The target is a Knr4/Smi1-like domain-containing protein from Bremerella volcania; the sequence shown may be one domain of it.

Target sequence: MIDWDGFLARLKSHPSHGHRILPPCSPSTKSAIEQQLGPLPEDISQMVDRFSGAELFVDFATIFRLTDDPPLPPLEWAVEWCIDAMTTKWRVAGTGREQDWALAMTNYGGLILLDSQGLVKEWDTGQATWLNKDISLQDWLDGIMTEGESLMEDS

Starting binder, a 69-residue minibinder: METPEEQSRRLIAEVAEKLRAGGFPDADPLVAQIRGQEDEIVAKAARTDDDEHRYRVLVKARNHVLAFR

Every structure and every change in binding described here was computed, not measured.

## Trial 1: Ile12 to Leu and Gly22 to Pro

Compare the variant carrying Ile12 to Leu and Gly22 to Pro with the starting design: which is predicted to bind the target more tightly?

The variant is, and both mutations enter the working design. Ile12, in the binder's first helix, rests on the target's Leu75; Leu12 keeps that contact and adds the target's Pro74. Gly22, in the loop after that helix, has no lasting contact, while Pro22 just grazes the target's Lys89. On either side of it, the backbones of Ala21 and Gly23 now hydrogen-bond to Lys89. A nonpolar leucine probably suits the nonpolar Pro74 and Leu75, but the trial cannot divide the credit between the two mutations.

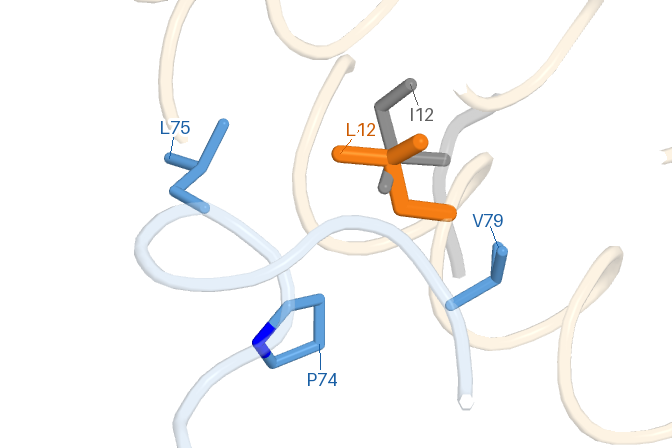
Ile12 to Leu, with the old side chain in gray, the new one in orange and the target's Pro74, Leu75 and Val79 in blue. These views use one predicted model apiece and draw its polar contacts as dashes; the text follows the consensus of the predictions, so the two can differ.

## Trial 2: Lys60 to Val and Asn63 to Leu

Is there any predicted binding penalty from Lys60 to Val together with Asn63 to Leu?

Yes, a penalty, so neither mutation is kept. Both residues sit in the binder's third helix. Lys60 forms a salt bridge with the target's Glu55 and lies against its Ala78 and Trp81; Val60 touches only Ala78. At position 63, leucine keeps the target's Gly109 but trades Met105 for Asn107. The likeliest cause is the lost charge pairing, since valine has nothing to offer Glu55, though the leucine may share the blame.

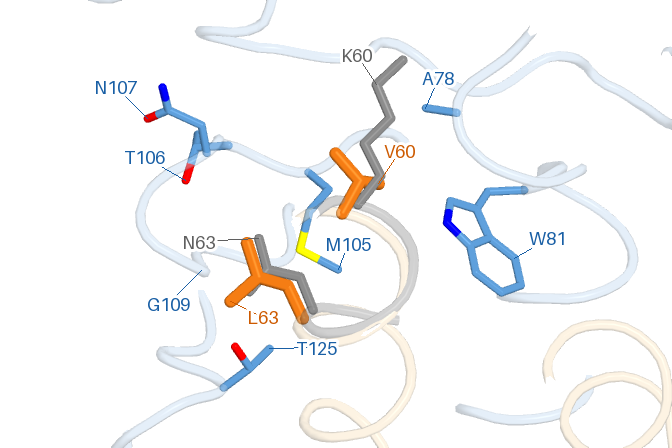
Lys60 to Val and Asn63 to Leu, shown with target residues including Ala78, Trp81, Met105, Asn107 and Gly109.

## Trial 3: Phe24 to Leu and Arg56 to Gln

Would the variant with Phe24 to Leu and Arg56 to Gln outcompete the working design for the target?

No, the prediction is that it would plausibly lose, and the working design stands. Phe24, in the loop after the first helix, lies against the target's Val92 and Ala93; Leu24 reaches only Ala93. Arg56, in the third helix, covers the target's Val58 and Asp59, and Gln56 holds only Asp59. Each new side chain is smaller and covers less of the target, which may be reason enough. Which loss matters more is unresolved.

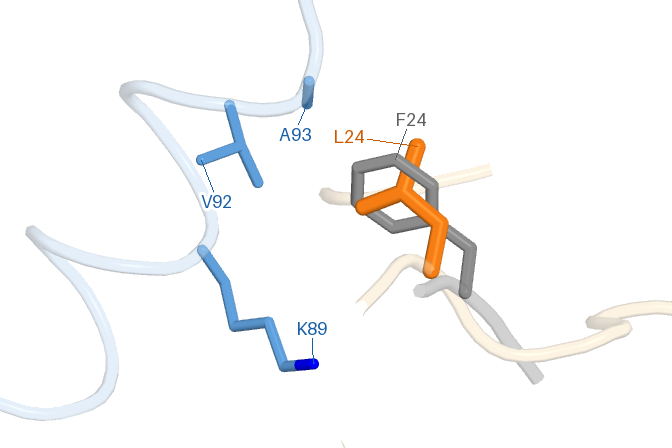
Phe24 to Leu, shown with the target's Lys89, Val92 and Ala93.

## Trial 4: Ala16 to Met and His64 to Asp

Do Ala16 to Met and His64 to Asp weaken the predicted interaction between the binder and the target?

Yes, they weaken it greatly, and both are dropped. Ala16, in the first helix, only brushes the target's Val79 and Glu80. His64, in the third, nestles against the target's Val79, Trp81 and Met86. The variant's complex is not modelled reliably, so the new contacts cannot be described. One plausible reason is that a charged aspartate is poorly matched to those largely nonpolar neighbors, but the added bulk of Met16 could also contribute.

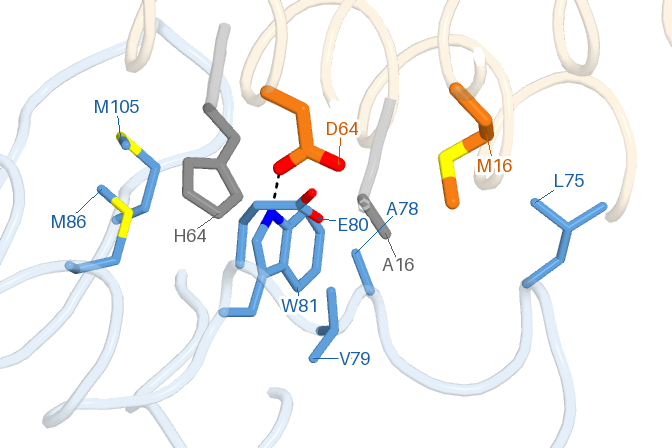
Ala16 to Met and His64 to Asp, shown with target residues including Val79, Glu80, Trp81 and Met86.

## Trial 5: Asn63 to Tyr

Which is predicted to bind the target more tightly, the Asn63 to Tyr variant or the working design?

The Asn63 to Tyr variant, which becomes the working design. Asn63 touches the target's Met105 and Gly109. Tyr63 keeps both and also covers the target's Tyr108. Elsewhere, the binder's Arg20 gains a salt bridge with the target's Asp68. Only one residue was mutated, so the gain belongs to it, and the larger, aromatic side chain probably helps by covering more of this surface.

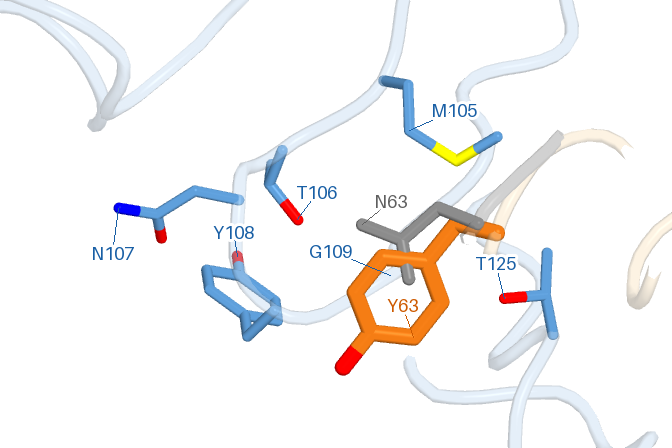
Asn63 to Tyr, shown with target residues including Met105, Tyr108 and Gly109.

## Trial 6: Leu66 to Thr and Ala67 to His

What do Leu66 to Thr and Ala67 to His cost in predicted binding, if anything?

A large penalty; both are left out. These neighbors near the end of the third helix each touch the target's Thr125. Thr66 loses that contact, whereas His67 keeps it and adds the target's Gly126. Farther away, the backbones of Ala21 and Gly23 lose their hydrogen bonds to the target's Lys89. Threonine is smaller and more polar than leucine, which may explain the lost packing, but the pair cannot be separated.

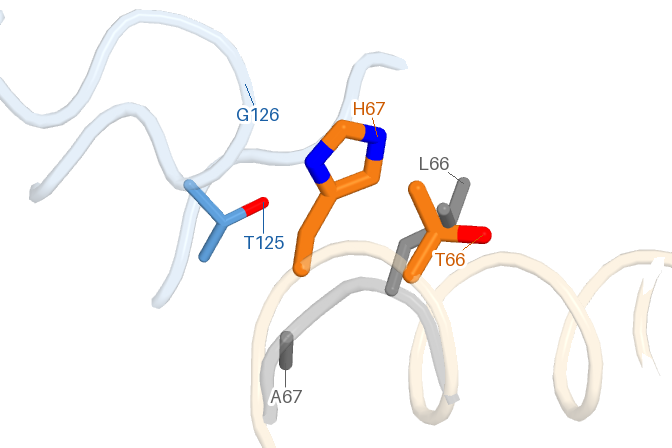
Leu66 to Thr and Ala67 to His, with the old binder laid onto the new pose, beside the target's Thr125 and Gly126.

## Trial 7: Lys60 to Tyr

Would the Lys60 to Tyr variant outcompete the working design for the target?

No, it would plausibly lose, and by a wide predicted margin, so Lys60 stays. In the working design, Lys60 has a salt bridge with the target's Glu55, a hydrogen bond to its Thr62, and packing against its Ala78 and Trp81. The tyrosine's placement is too uncertain to assign contacts. Still, tyrosine carries no positive charge to pair with Glu55, the same shortfall as valine in trial 2, and here no second mutation clouds the result.

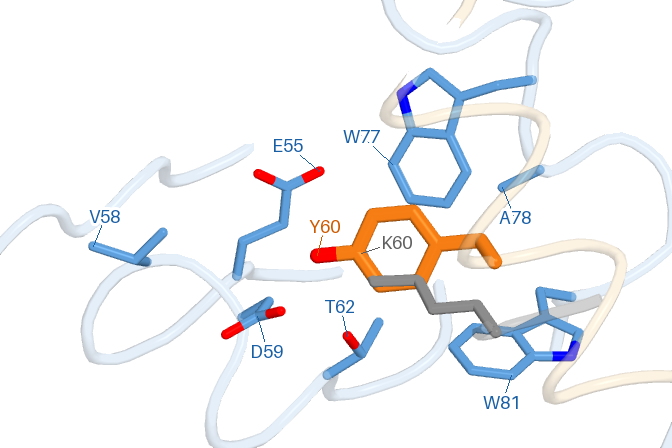
Lys60 to Tyr, shown with target residues including Glu55, Thr62, Ala78 and Trp81.

## Trial 8: Arg56 to His and His64 to Trp

Is the predicted interaction weakened by Arg56 to His and His64 to Trp?

Yes, severely, and the working design is unchanged. His56 hydrogen-bonds to the target's Asp59 and stays against it, but loses Val58. His64 had a side-chain hydrogen bond to the backbone of the target's Val79 and contacts with Glu80 and Met86; Trp64 lies on Trp81 and Met86 instead. The binder's Arg20 also loses its salt bridge with the target's Asp68. Tryptophan's bulk may be hard to accommodate here, but the contacts alone do not clearly explain so large a drop.

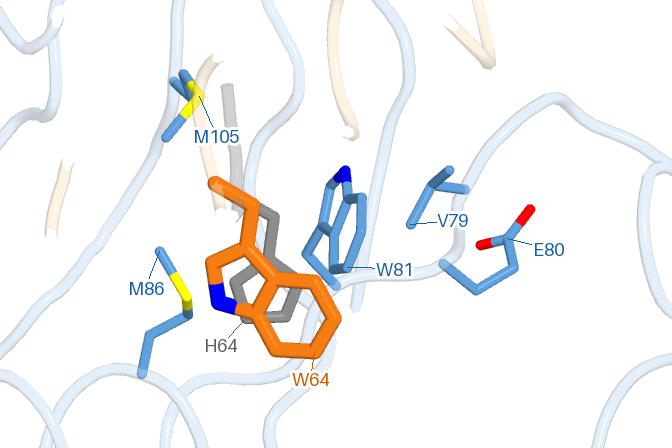
His64 to Trp, shown with the target's Val79, Glu80, Trp81, Met86 and Met105.

## Trial 9: Arg54 to Glu and Leu66 to Phe

Compare the variant with Arg54 to Glu and Leu66 to Phe with the working design: which is predicted to bind more tightly?

The working design does, by a large margin, and it remains in place. Arg54, early in the third helix, lies against the target's Leu75, and Leu66 against its Thr125. Neither replacement has a dependable modelled position. The mutations reverse a charge at one site and add bulk at the other, but the contacts do not show which, if either, is responsible.

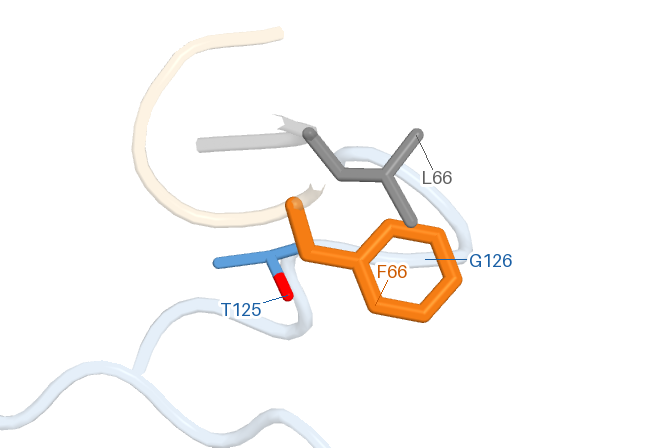
Leu66 to Phe, shown with the target's Thr125 and Gly126.

## Trial 10: Tyr63 to Gln

Does Tyr63 to Gln carry any predicted binding penalty?

Yes, a plain one, and Tyr63 is retained. The glutamine side chain hydrogen-bonds to the backbone of the target's Asn107 and keeps Gly109, but gives up Met105 and Tyr108. Other contacts slip too, including one of the binder's Arg69 hydrogen bonds, to the backbone of the target's Thr125. It seems that one new polar contact does not repay the loss of an aromatic side chain's broad packing.

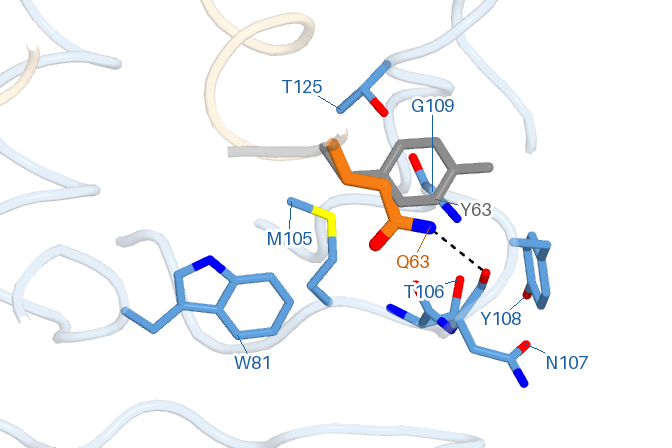
Tyr63 to Gln, shown with target residues including Met105, Asn107, Tyr108 and Gly109.

## Trial 11: Tyr63 to Glu and Phe68 to Leu

Would a variant with Tyr63 to Glu and Phe68 to Leu outcompete the working design?

Plausibly not; it is predicted to lose heavily, and both mutations are discarded. Tyr63 covers the target's Met105, Tyr108 and Gly109. Phe68, at the end of the third helix, covers the target's Met86, Lys89 and Trp90. The new side chains cannot be placed with confidence. Both mutations remove an aromatic ring from a well-packed site, which could account for the drop, though their separate shares are unknown.

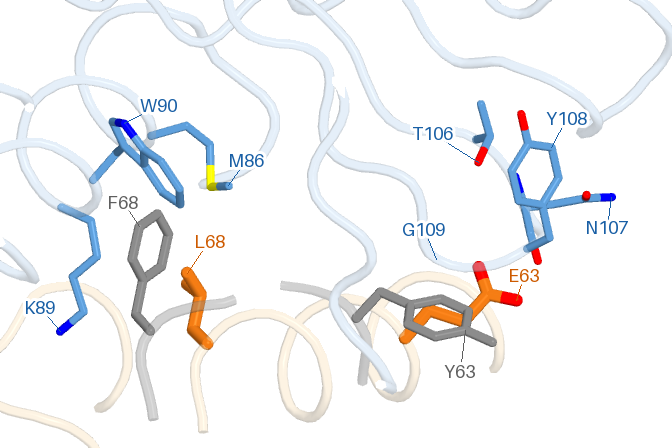
Tyr63 to Glu and Phe68 to Leu, shown with target residues including Met86, Lys89, Trp90, Tyr108 and Gly109.

## Trial 12: Ala16 to Glu and Tyr63 to Phe

Do Ala16 to Glu and Tyr63 to Phe weaken the predicted interaction?

Yes, they weaken it, and neither is adopted. Phe63 keeps all three of the tyrosine's contacts, with the target's Met105, Tyr108 and Gly109. Glu16 still touches the target's Val79, as Ala16 did, but its negative charge now lies close to the target's Asp68 and Glu80. Repulsion between like charges is the likelier reason, although losing the tyrosine's hydroxyl cannot be ruled out.

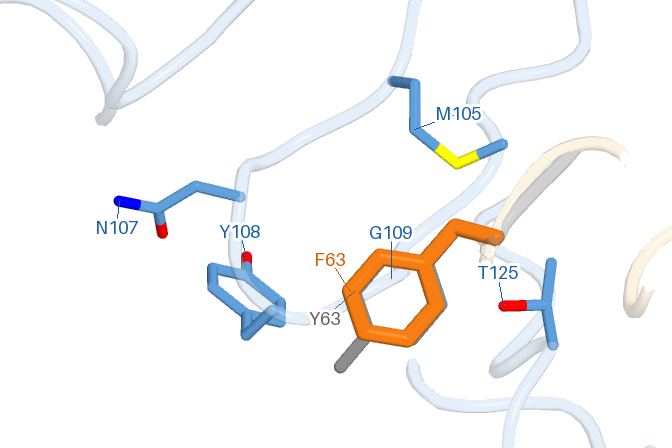
Tyr63 to Phe, shown with target residues including Met105, Tyr108 and Gly109.

## Trial 13: Ala16 to Thr and Arg69 to His

Which is predicted to hold the target more tightly, the variant with Ala16 to Thr and Arg69 to His or the working design?

The working design, by far, and it carries on unchanged. Thr16 keeps Ala16's contact with the target's Val79. Arg69, the binder's last residue, uses its side chain to hydrogen-bond to the backbone of the target's Thr125 and Gly126; His69 makes no lasting contact. Losing those polar contacts is a reasonable explanation, but Thr16 was not tested apart from it.

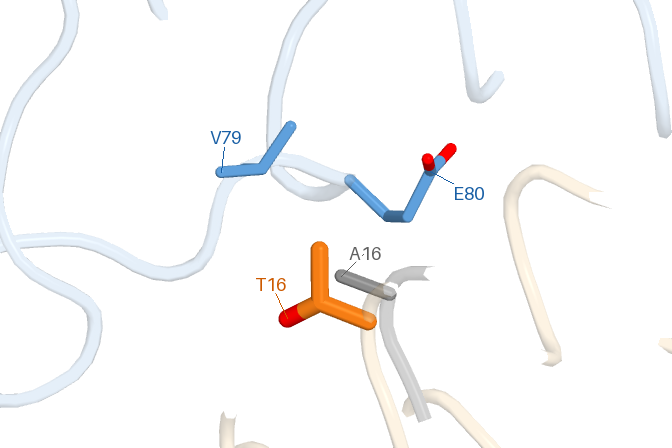
Ala16 to Thr, shown with the target's Val79 and Glu80.

## Trial 14: Arg56 to Val and Leu66 to Arg

Any predicted binding penalty from Arg56 to Val and Leu66 to Arg?

Yes, a large one; both are rejected. Val56 keeps the target's Asp59 but loses Val58. Arg66 merely skims the target's Thr125 and Gly126, where Leu66 had packed firmly on Thr125. Nearby, Ala67 loses Thr125 and Arg69 loses its hydrogen bonds to both backbones. A long, charged side chain may disturb this small patch, though Val56 may add to the loss.

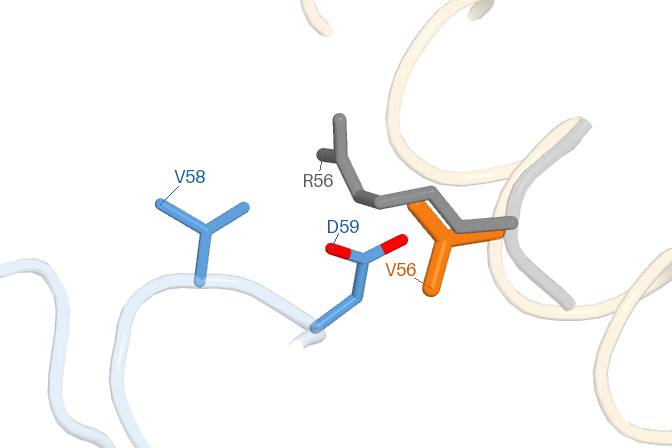
Arg56 to Val, shown with the target's Val58 and Asp59.

## Trial 15: Val15 to Ile and His64 to Ile

Would the variant with Val15 to Ile and His64 to Ile outcompete the working design for the target?

Yes, plausibly it would, according to the prediction, and both mutations are carried forward. Val15, in the first helix, has no steady contact; Ile15 lightly touches the target's Glu80. Ile64 gives up the histidine's hydrogen bond to the backbone of Val79, keeps Glu80 and Met86, and adds the target's Trp81 and Met105. Arg20 loses its salt bridge with Asp68, yet the balance is favorable. A nonpolar side chain probably suits Trp81, Met86 and Met105, but Ile15 may also contribute.

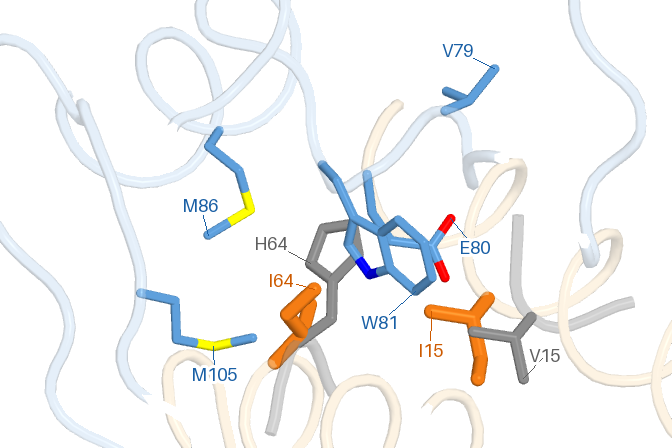
Val15 to Ile and His64 to Ile, shown with the target's Val79, Glu80, Trp81, Met86 and Met105.

## Trial 16: Leu19 to Met

Does Leu19 to Met weaken the predicted interaction between the binder and the target?

No, the interaction is essentially unaffected, and the working design keeps Leu19. In the first helix, Leu19 lies against the target's Glu80 and Lys89. Met19 does the same, and its backbone also hydrogen-bonds to Lys89. Both side chains are nonpolar and similar in size, which fits the even result.

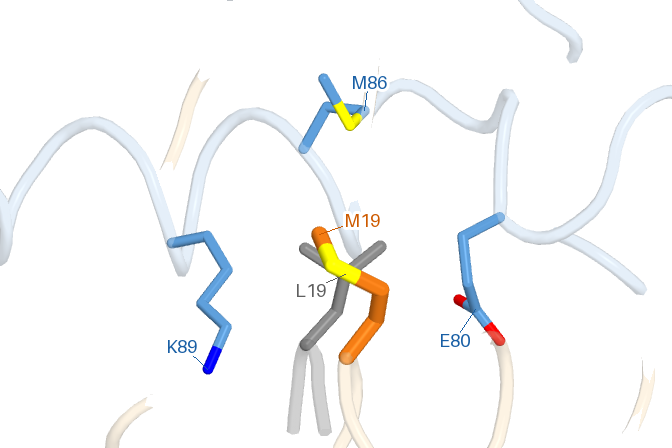
Leu19 to Met, shown with the target's Glu80, Met86 and Lys89.

## Trial 17: Ala21 to Leu and Tyr63 to Arg

Compare the variant with Ala21 to Leu and Tyr63 to Arg with the working design: which is predicted to bind more tightly?

The working design does, by a large margin. Leu21 keeps the backbone hydrogen bond to the target's Lys89. Arg63 touches the target's Met105 and Asn107 and hydrogen-bonds to the backbone of Asn107, but loses Tyr108 and Gly109; Leu66 also loses Thr125. As with glutamine in trial 10, a polar contact seems a poor exchange for the aromatic ring, though Leu21 could play a part.

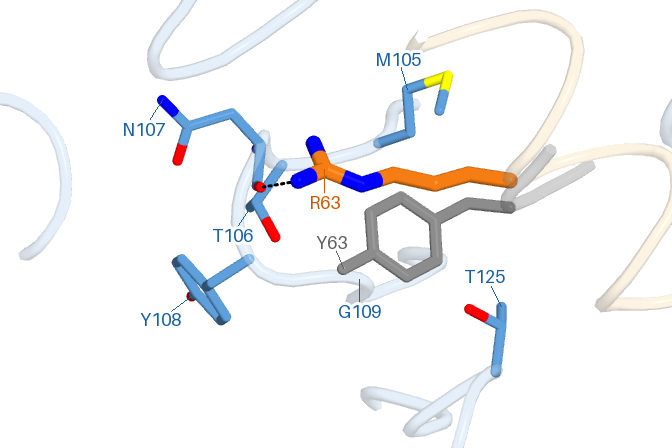
Tyr63 to Arg, shown with target residues including Met105, Asn107, Tyr108 and Gly109.

## The best design

The best design overall is the one set in trial 15. It carries Ile12 to Leu, Val15 to Ile, Gly22 to Pro, Asn63 to Tyr and His64 to Ile, and is predicted to bind far better than the starting design.

Final binder: METPEEQSRRLLAEIAEKLRAPGFPDADPLVAQIRGQEDEIVAKAARTDDDEHRYRVLVKARYIVLAFR

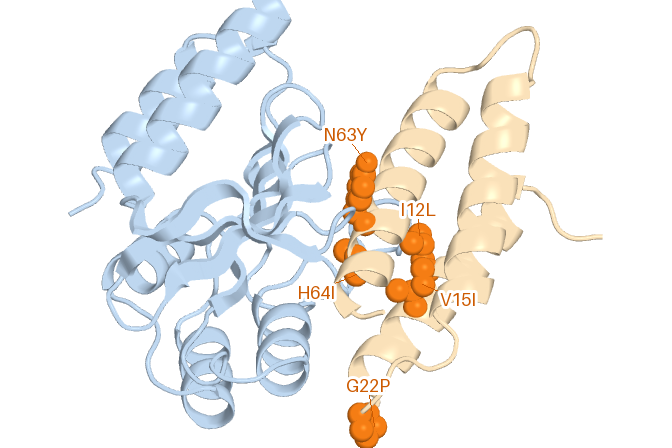
The whole final complex, with the target in pale blue, the binder in pale orange and the side chains that differ from the start as orange spheres.

## What this target wants from a binder

The predictions favor a third helix that carries most of the interface. Position 60 needs a lysine, facing the target's Glu55 and Thr62: valine and tyrosine both lose, the latter on its own. Position 63 favors tyrosine over the target's Met105, Tyr108 and Gly109. Asparagine and glutamine fall short in single comparisons, while leucine, glutamate, phenylalanine and arginine lose only in company.

Position 64 appears to want a medium-sized nonpolar side chain against Trp81, Met86 and Met105; isoleucine arrives in a winning pair, aspartate and tryptophan in losing ones. Leu66, Phe68 and Arg69 are best left alone, as is Arg56 beside Val58 and Asp59, though every test of these four was paired.

In the first helix, leucine at 12 suits Pro74 and Leu75, and position 19 accepts leucine or methionine. Position 16 seems best kept as alanine, and a negative charge there, near Asp68 and Glu80, is a particular risk. In the loop that follows, backbone hydrogen bonds to Lys89 accompany the better designs. Above all, the predictions advise against giving up the charge pairing at 60 or the aromatic packing at 63 for a lone new polar contact.